# Refining a minibinder against a bacterial nucleotidyltransferase family protein

The starting design is a 63-residue, three-helix minibinder that lays its second helix against the target, a bacterial nucleotidyltransferase family protein.

Starting design: QIDGLDAPIAADMFDAFLDYGYNPSWSDEEAYDRFYKYMSLNGINPTAEEIKAAFYRLKRERQ

Target: MRPSSRVAQVCQLLNAEEARYLVVGAIAMQLWGTTRATRDIDILIDPTLENADRVLRALGHLPVGVAAEFTAADIVSRGVTMIGDTPNVDILTRAWNLQWCDAERDIAVFTIDGVAVPTVSLRSLIESKRTGRLQDLADIQVLEELQRLAGKP

Backbone model:
């Protein structure tokens, strides 16, 4: 299965549960036009118990069923919960400096294989990379150039 | 403390990471990148240097 097909598969499951989430991390970098390689799908979620339950129900349909080992309380009490399934899905309740309440106010929606893929804006993606790590600083430079060329956040 | 982290907390977090966030087919660099995400979002005030040192130390101790 193509990597983009795995992203669409995960988002289709999440959308069916009406989960509130935004794709972040390396997949968001790819969607905005970079060539970042990744093995993981990172999602930033609205950190409520109700929404975490929707997310876990969706991911419970992945082939291994790893999500069944977690509760909504587990999700909301942690910054990240790693669902080591196929594909790997990481559930973030904060993306370093980026909070859900700020990220949801300015989003992009891509379409992959007919599936809506709600994704952080370029501005929010840049904010999530302000960690001080050299790799993240390099990513910011690439994203800022994309933002300049597009004339959009 | 392990490399600037509380040793029992870092060890417990590493073991949880091994259960759910780790794939043995990954290179050390790939595994470190995921451990960085895990620790930086779930840990208490660790720097990138502290997380890197903890990863390699804890991995060595469990060989």
């Amino acid at each position: 299965m193509r990597p983009s097909s795995r992203v669409a598969q995960v988002c289709q499951l999440l959308n069916a549960e009406e989960a509130r989430y935004l794709v972040v991390g390396a997949i968001a970098m790819q969607l905005w036009g970079t060539t970042r390689a990744t093995r993981d799908i990172d999602i930033l979620i609205d950190p409520t118990l109700e929404n975490a339950d929707r997310v876990l129900r969706a991911l419970g349909h992945l082939p291994v069923g790893v999500a069944a080992e977690f509760t909504a309380a587990d999700i909301v009490s942690r910054g990240v919960t790693m669902i080591g399934d196929t594909p790997n899905v990481d559930i973030l309740t904060r993306a370093w400096n980026l909070q859900w309440c700020d990220a949801e106010r300015d989003i992009a929606v891509f379409t992959i294989d007919g599936v809506a893929v709600p994704t952080v804006s370029l501005r929010s993606l840049i904010e999530s990379k302000r960690t001080g790590r050299l790799q993240d600083l390099a990513d910011i430079q690439v994203l800022e150039e994309l933002q300049r060329l597009a004339g959009k956040p | 403390q392990i490399d600037g982290l509380d040793a029992p907390i870092a060890a417990d977090m590493f073991d949880a990471f091994l259960d759910y966030g780790y794939n043995p087919s990954w290179s050390d660099e790939e595994a470190y990148d995921r451990f960085y995400k895990y620790m930086s979002l779930n840990g208490i005030n660790p720097t990138a240097e502290e997380i890197k040192a903890a990863f390699y130390r804890l991995k060595r101790e469990r060989q």

On binder helix 2, Arg34 and Lys37 form salt bridges with an acidic patch of target Asp40, Asp42 and Asp90, while Glu30 and Asp33 pair with target Arg39 and Arg133. Binder Leu41 nestles among target Val80, Leu92 and Trp96, and Tyr20 reaches from helix 1 to target Glu69 and Phe70. Below, residues belong to the binder unless marked as the target's.

All structures and outcomes here are computed predictions, with no assay behind them.

1. Q: Compared with the running best, so far the starting design, does the F17I, Y38E candidate have improved predicted binding? A: No, it is on a par. Phe17 and Tyr38 both rest against target Met82, whereas Ile17 makes no lasting contact and Glu38 only grazes it. Tyr20 also loses its contacts. These losses do not explain the level outcome, but they suggest that this packing is dispensable here.

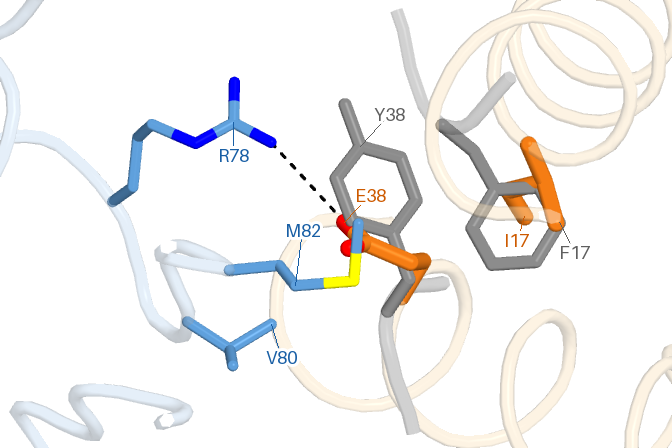
Y38E and F17I near target Arg78, Val80 and Met82, with old side chains gray, new ones orange and target residues blue. Throughout, dashed lines are the polar contacts of just the one model drawn; the text goes by what most predictions agree on, which may be fewer bonds.

2. Q: For D33Q, Y36D, K37Y and L41H, which way does predicted binding move? A: Sharply downward. The candidate cannot be placed reliably on the target. The substitutions remove the charges behind the salt bridges of Asp33 and Lys37 and put a polar ring at Leu41's hydrophobic site; any of these could contribute.

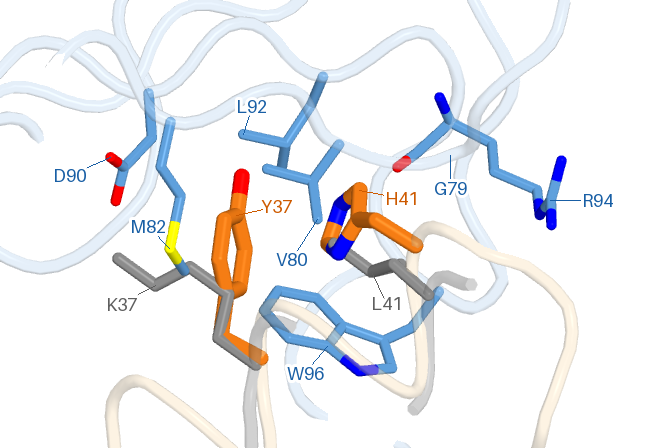
K37Y and L41H, laid onto the earlier pose, near target Val80, Asp90 and Trp96.

3. Q: Do D33N, Y36R, K37Y and L41I impair modelled binding? A: Yes, severely, and no dependable arrangement emerges. Isoleucine keeps position 41 hydrophobic, but the same charges are gone, and Arg36 may repel target Arg133, against which Tyr36 lies.

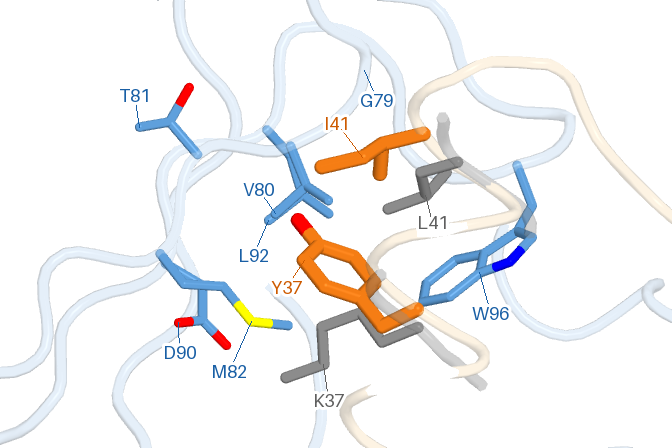
K37Y and L41I, laid onto the earlier pose, near target Met82, Asp90 and Leu92.

4. Q: Is the Y20F, L41F candidate expected to bind better than the running best? A: No, far worse, and its placement is uncertain. Phe20 lacks the hydroxyl that tyrosine can offer target Glu69, and Phe41 is bulkier and more rigid than leucine. Their effects cannot be separated.

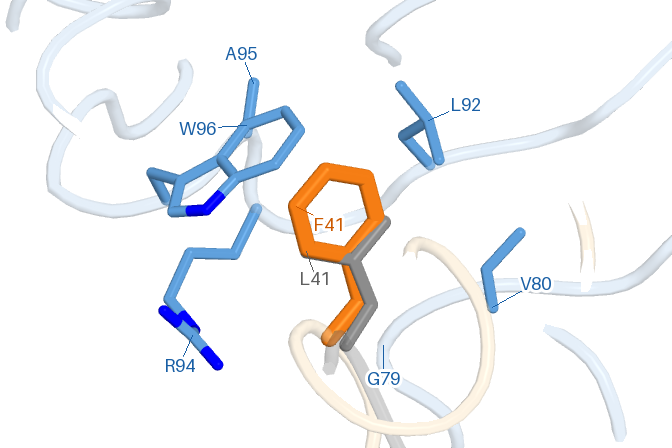
L41F among target Val80, Leu92, Arg94 and Trp96.

5. Q: In which direction do Y20I, K37I, Y38F and L41Y shift computed binding? A: Steeply downward. There is no trustworthy pose from which to read new contacts. One plausible cost is that Ile37 cannot pair with the target's aspartates as lysine does.

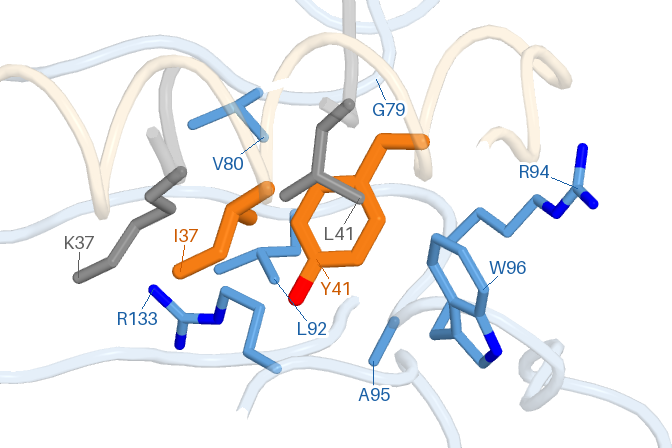
L41Y and K37I near target Val80, Leu92, Trp96 and Arg133.

6. Q: Do Y36D and K37H impair predicted binding? A: Yes, greatly. Even with Leu41 intact, the binder finds no convincing position. Histidine is shorter than lysine and mostly neutral, so it probably serves the acidic patch poorly, while Asp36 gives up the ring that meets target Arg133.

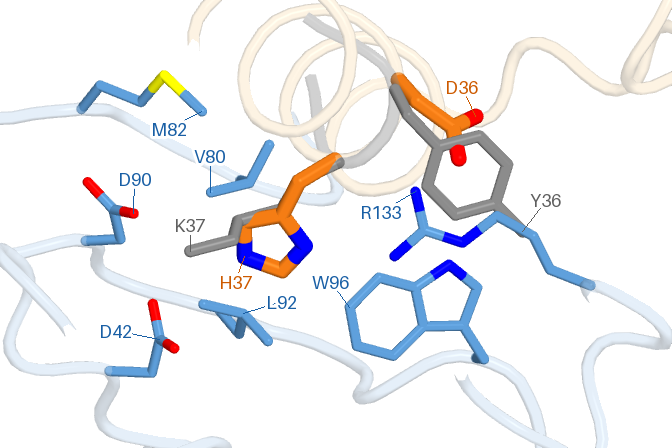
K37H and Y36D, laid onto the earlier pose, near target Asp42, Asp90 and Arg133.

7. Q: Against the running best, do F17L and W26Y improve modelled binding? A: Yes, and both are carried forward. Tyr26 keeps tryptophan's packing against target Arg39 and adds a hydrogen bond to target Asn88, while Ser25 gains one to target Arg39. This polar fit may outweigh the loss of position 17's contact with target Met82 and of Lys37's bridge to target Asp40.

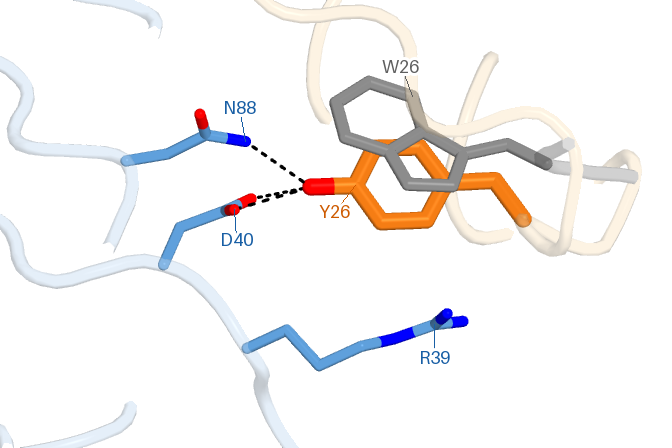
W26Y beside target Arg39, Asp40 and Asn88.

8. Q: For D19R, Y36W, L41Y and P46A, what is the direction of any predicted change in binding? A: Upward, making this the running best. The broader Trp36 ring keeps contact with target Trp96 and Arg133 and also reaches target Thr131, a possible source of the gain. Tyr41 fits the hydrophobic site but loses leucine's backbone hydrogen bond to target Arg94. Arg19 and Ala46 have no consistent target partner.

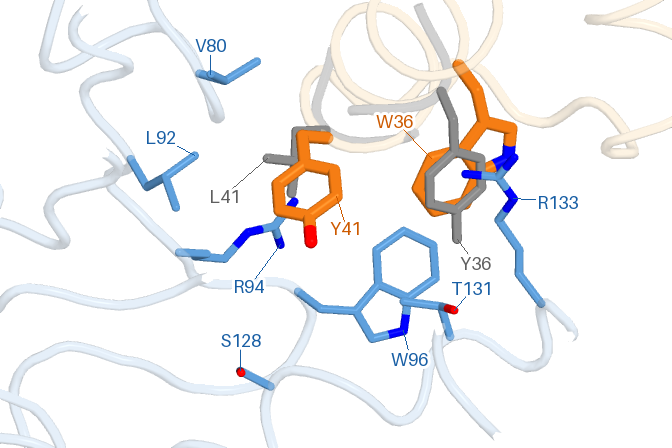
L41Y and Y36W near target Leu92, Trp96, Thr131 and Arg133.

9. Q: Are R34P and Y38F expected to impair binding? A: Yes, heavily, leaving no reliable pose. Arg34 bridges to target Asp40 and Asp90; proline removes that charge and tends to break helices. It seems a likelier cause than Phe38, which retains a ring for target Met82.

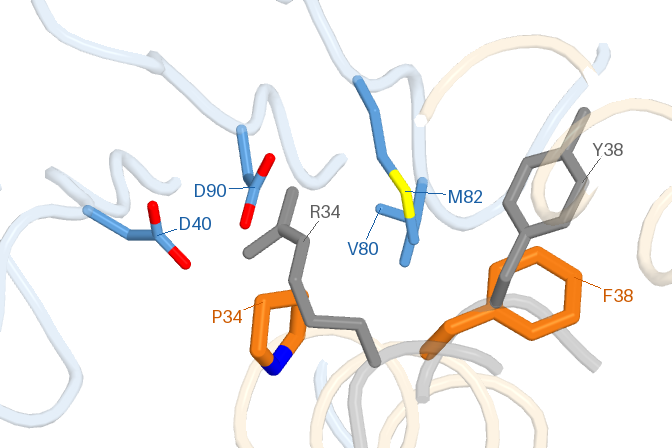
R34P and Y38F near target Asp40, Met82 and Asp90.

10. Q: Does the L17F, S25E, S40T, Y41L candidate improve on the running best? A: Yes, predicted binding improves, and it becomes the running best. Phe17 regains target Met82, and Leu41 recovers its backbone hydrogen bond to target Arg94. Thr40 hydrogen-bonds to target Trp96, which Ser40 was only leaning on. Together these appear to outweigh the hydrogen bond to target Arg39 lost at position 25.

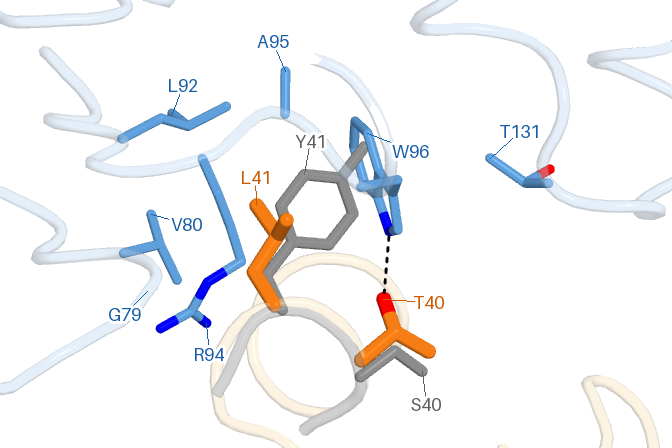
Y41L and S40T near target Val80, Leu92, Arg94 and Trp96.

11. Q: Which way does computed binding go with Y20H, G21V, Y26W and Q63R? A: Far downward. By now Tyr20 lies against target Val66, Glu69 and Phe70, with hydrogen bonds to target Glu69 and, backbone to backbone, Gly84. His20 holds none of these, and Trp26 loses tyrosine's hydrogen bonds to target Asp40 and Asn88. A salt bridge that Arg19 has acquired with target Glu69 also disappears. Val21's packing against target Met82 apparently cannot compensate.

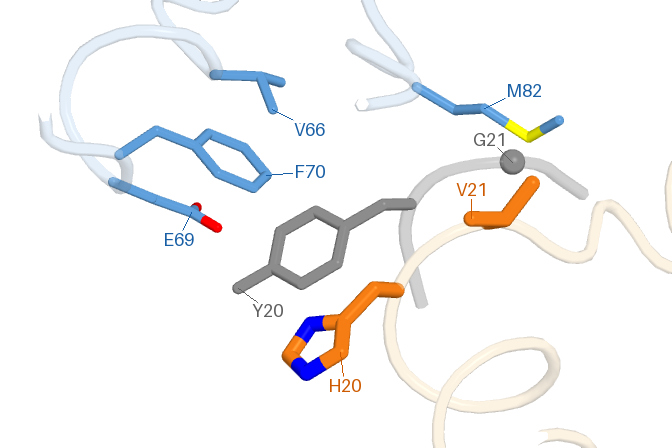
Y20H and G21V near target Val66, Glu69, Phe70 and Met82.

12. Q: Do Y20D and L41F weaken modelled binding? A: Yes, by a wide margin. Asp20 keeps only target Phe70 and brings a negative charge near target Glu69, which may repel it. Phe41 stays in the hydrophobic site but loses the backbone bond to target Arg94, and Thr40's bond to target Trp96 goes too.

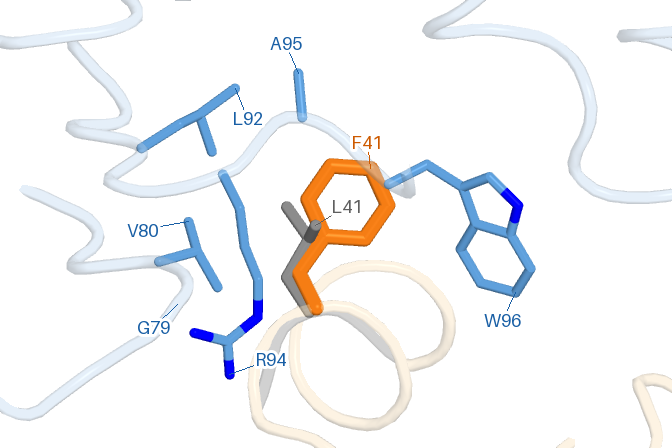
L41F among target Gly79, Val80, Arg94 and Trp96.

13. Q: Compared with the running best, do G4D, Y20D, W36Y and K59R improve predicted binding? A: No, it declines. Asp20 merely brushes the target, and Tyr36 keeps target Arg133 but loses target Trp96 and Thr131. Positions 4 and 59 have no stable contacts, so the reduced aromatic packing is the likelier cause.

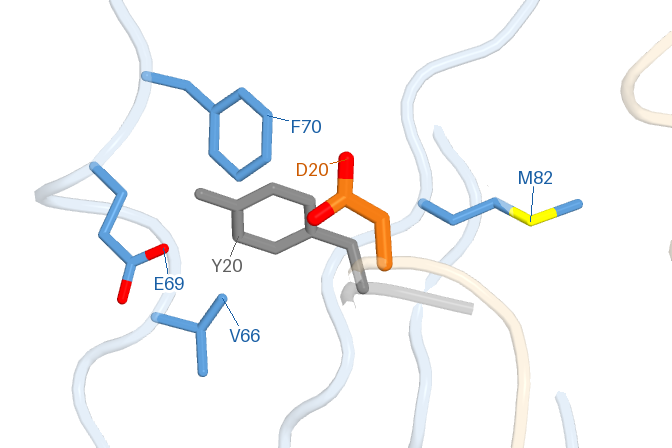
Y20D near target Val66, Glu69 and Phe70.

14. Q: For F14Y, Y20R, Y22S and Y38F, which way does expected binding move? A: Neither way, and the running best stays. Arg20 still lies against target Val66 and forms a salt bridge with target Glu69 as Arg19 loses its own, so its length and charge may stand in for tyrosine. Phe38 keeps target Met82, while positions 14 and 22 remain unengaged.

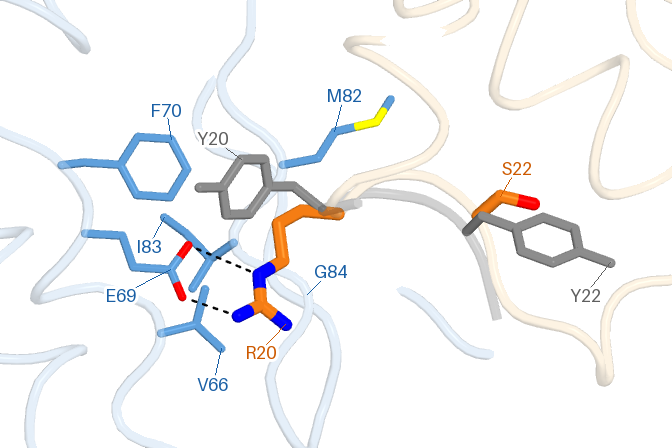
Y20R and Y22S near target Val66, Glu69, Phe70 and Gly84.

15. Q: Do Y20I, E25G, Y26W and W36Y impair computed binding? A: Yes, severely. Ile20 loses tyrosine's hold around target Glu69, Trp26 touches target Arg39 and Asn88 without hydrogen bonding, and Tyr36 gives up target Thr131. Lys37 regains its bridge to target Asp40, seemingly too little to offset these losses.

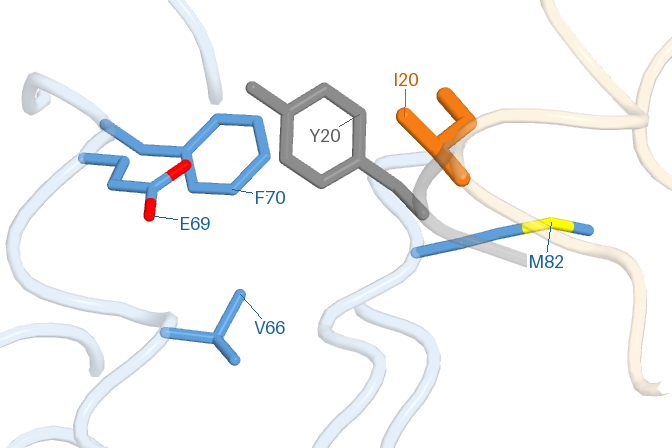
Y20I near target Val66, Glu69, Phe70 and Met82.

16. Q: Is the N23S, M39L candidate predicted to bind better than the running best? A: No, about equally, and it is not kept. Neither position engages the target steadily before or after, which fits the unchanged result.

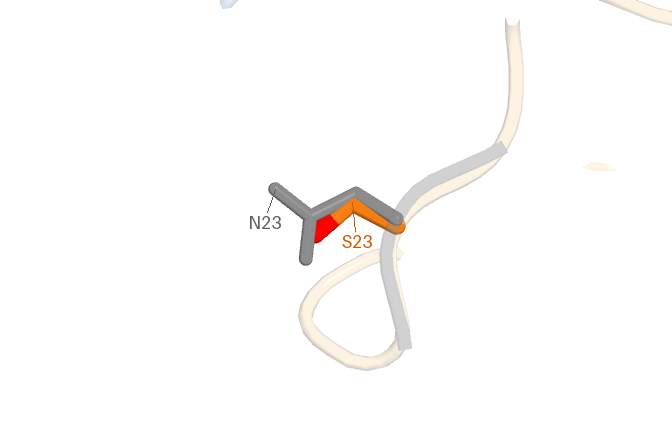
N23S, with no target residue close enough to draw.

17. Q: In which direction do P8E and N23S take modelled binding? A: There is no directional change, and the running best stands. Glu8 adds a charge to helix 1, but like Ser23 and the residues they replace, it has no regular partner on the target.

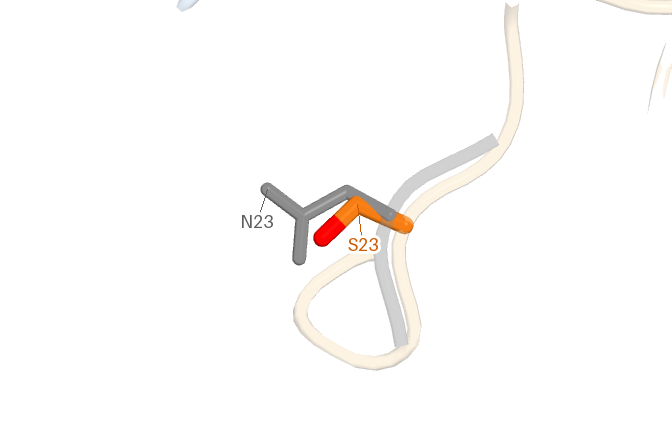
N23S, with no target residue near enough to appear.

18. Q: Do Y20V, Y26H, Y38I and N42L impair predicted binding? A: Yes, greatly. Val20, His26 and Ile38 only skim surfaces that the tyrosines engage. Leu42 rests against target Arg78 and Val80 but lacks the amide with which Asn42 bonds to the backbone of target Gly79 and Val80. Lost packing and lost hydrogen bonds probably both contribute.

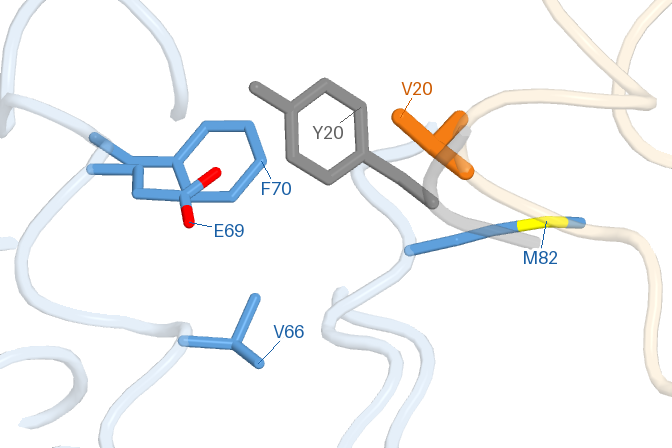
Y20V near target Val66, Glu69 and Phe70.

The overall best is candidate 10, predicted to bind far better than the starting design. It carries D19R, S25E, W26Y, Y36W, S40T and P46A, with Phe17 and Leu41 restored.

Final design: QIDGLDAPIAADMFDAFLRYGYNPEYSDEEAYDRFWKYMTLNGINATAEEIKAAFYRLKRERQ

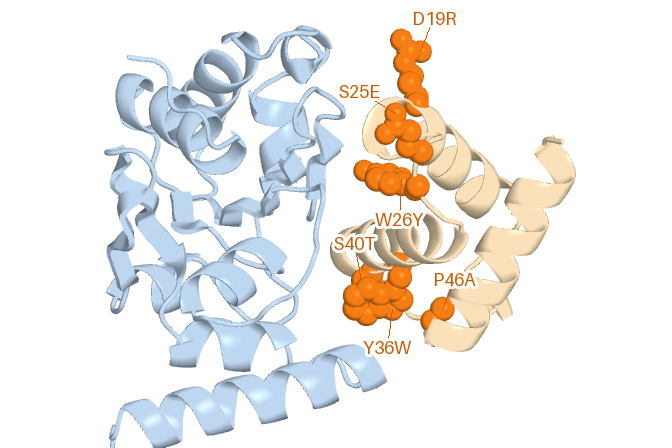
The final complex, with the target pale blue, the binder pale orange and side chains that differ from the start as orange spheres.

The predictions favor a binder whose second helix complements the target's charges: positive Arg34 and Lys37 for target Asp40, Asp42 and Asp90, and negative Glu30 and Asp33 for target Arg39 and Arg133. Around target Trp96 they favor a broad aromatic at 36, a small hydroxyl side chain at 40 and leucine at 41, although tyrosine at 41 also appears in an improved candidate. Asn42 supplies an amide for the target's backbone. Rings at 17 and 38 cover target Met82 but seem more negotiable.

Outside that helix, the predictions favor tyrosine at 26, which combines packing with hydrogen bonds to target Asp40 and Asn88. Position 20 appears best served by a long side chain that reaches target Val66 and partners target Glu69, as tyrosine and arginine do.

The changes to avoid are removing the charge at 37, putting proline at 34, and placing short or acidic residues at 20. Every such candidate has weaker predicted binding, though each also carries other substitutions, so these preferences remain inferences.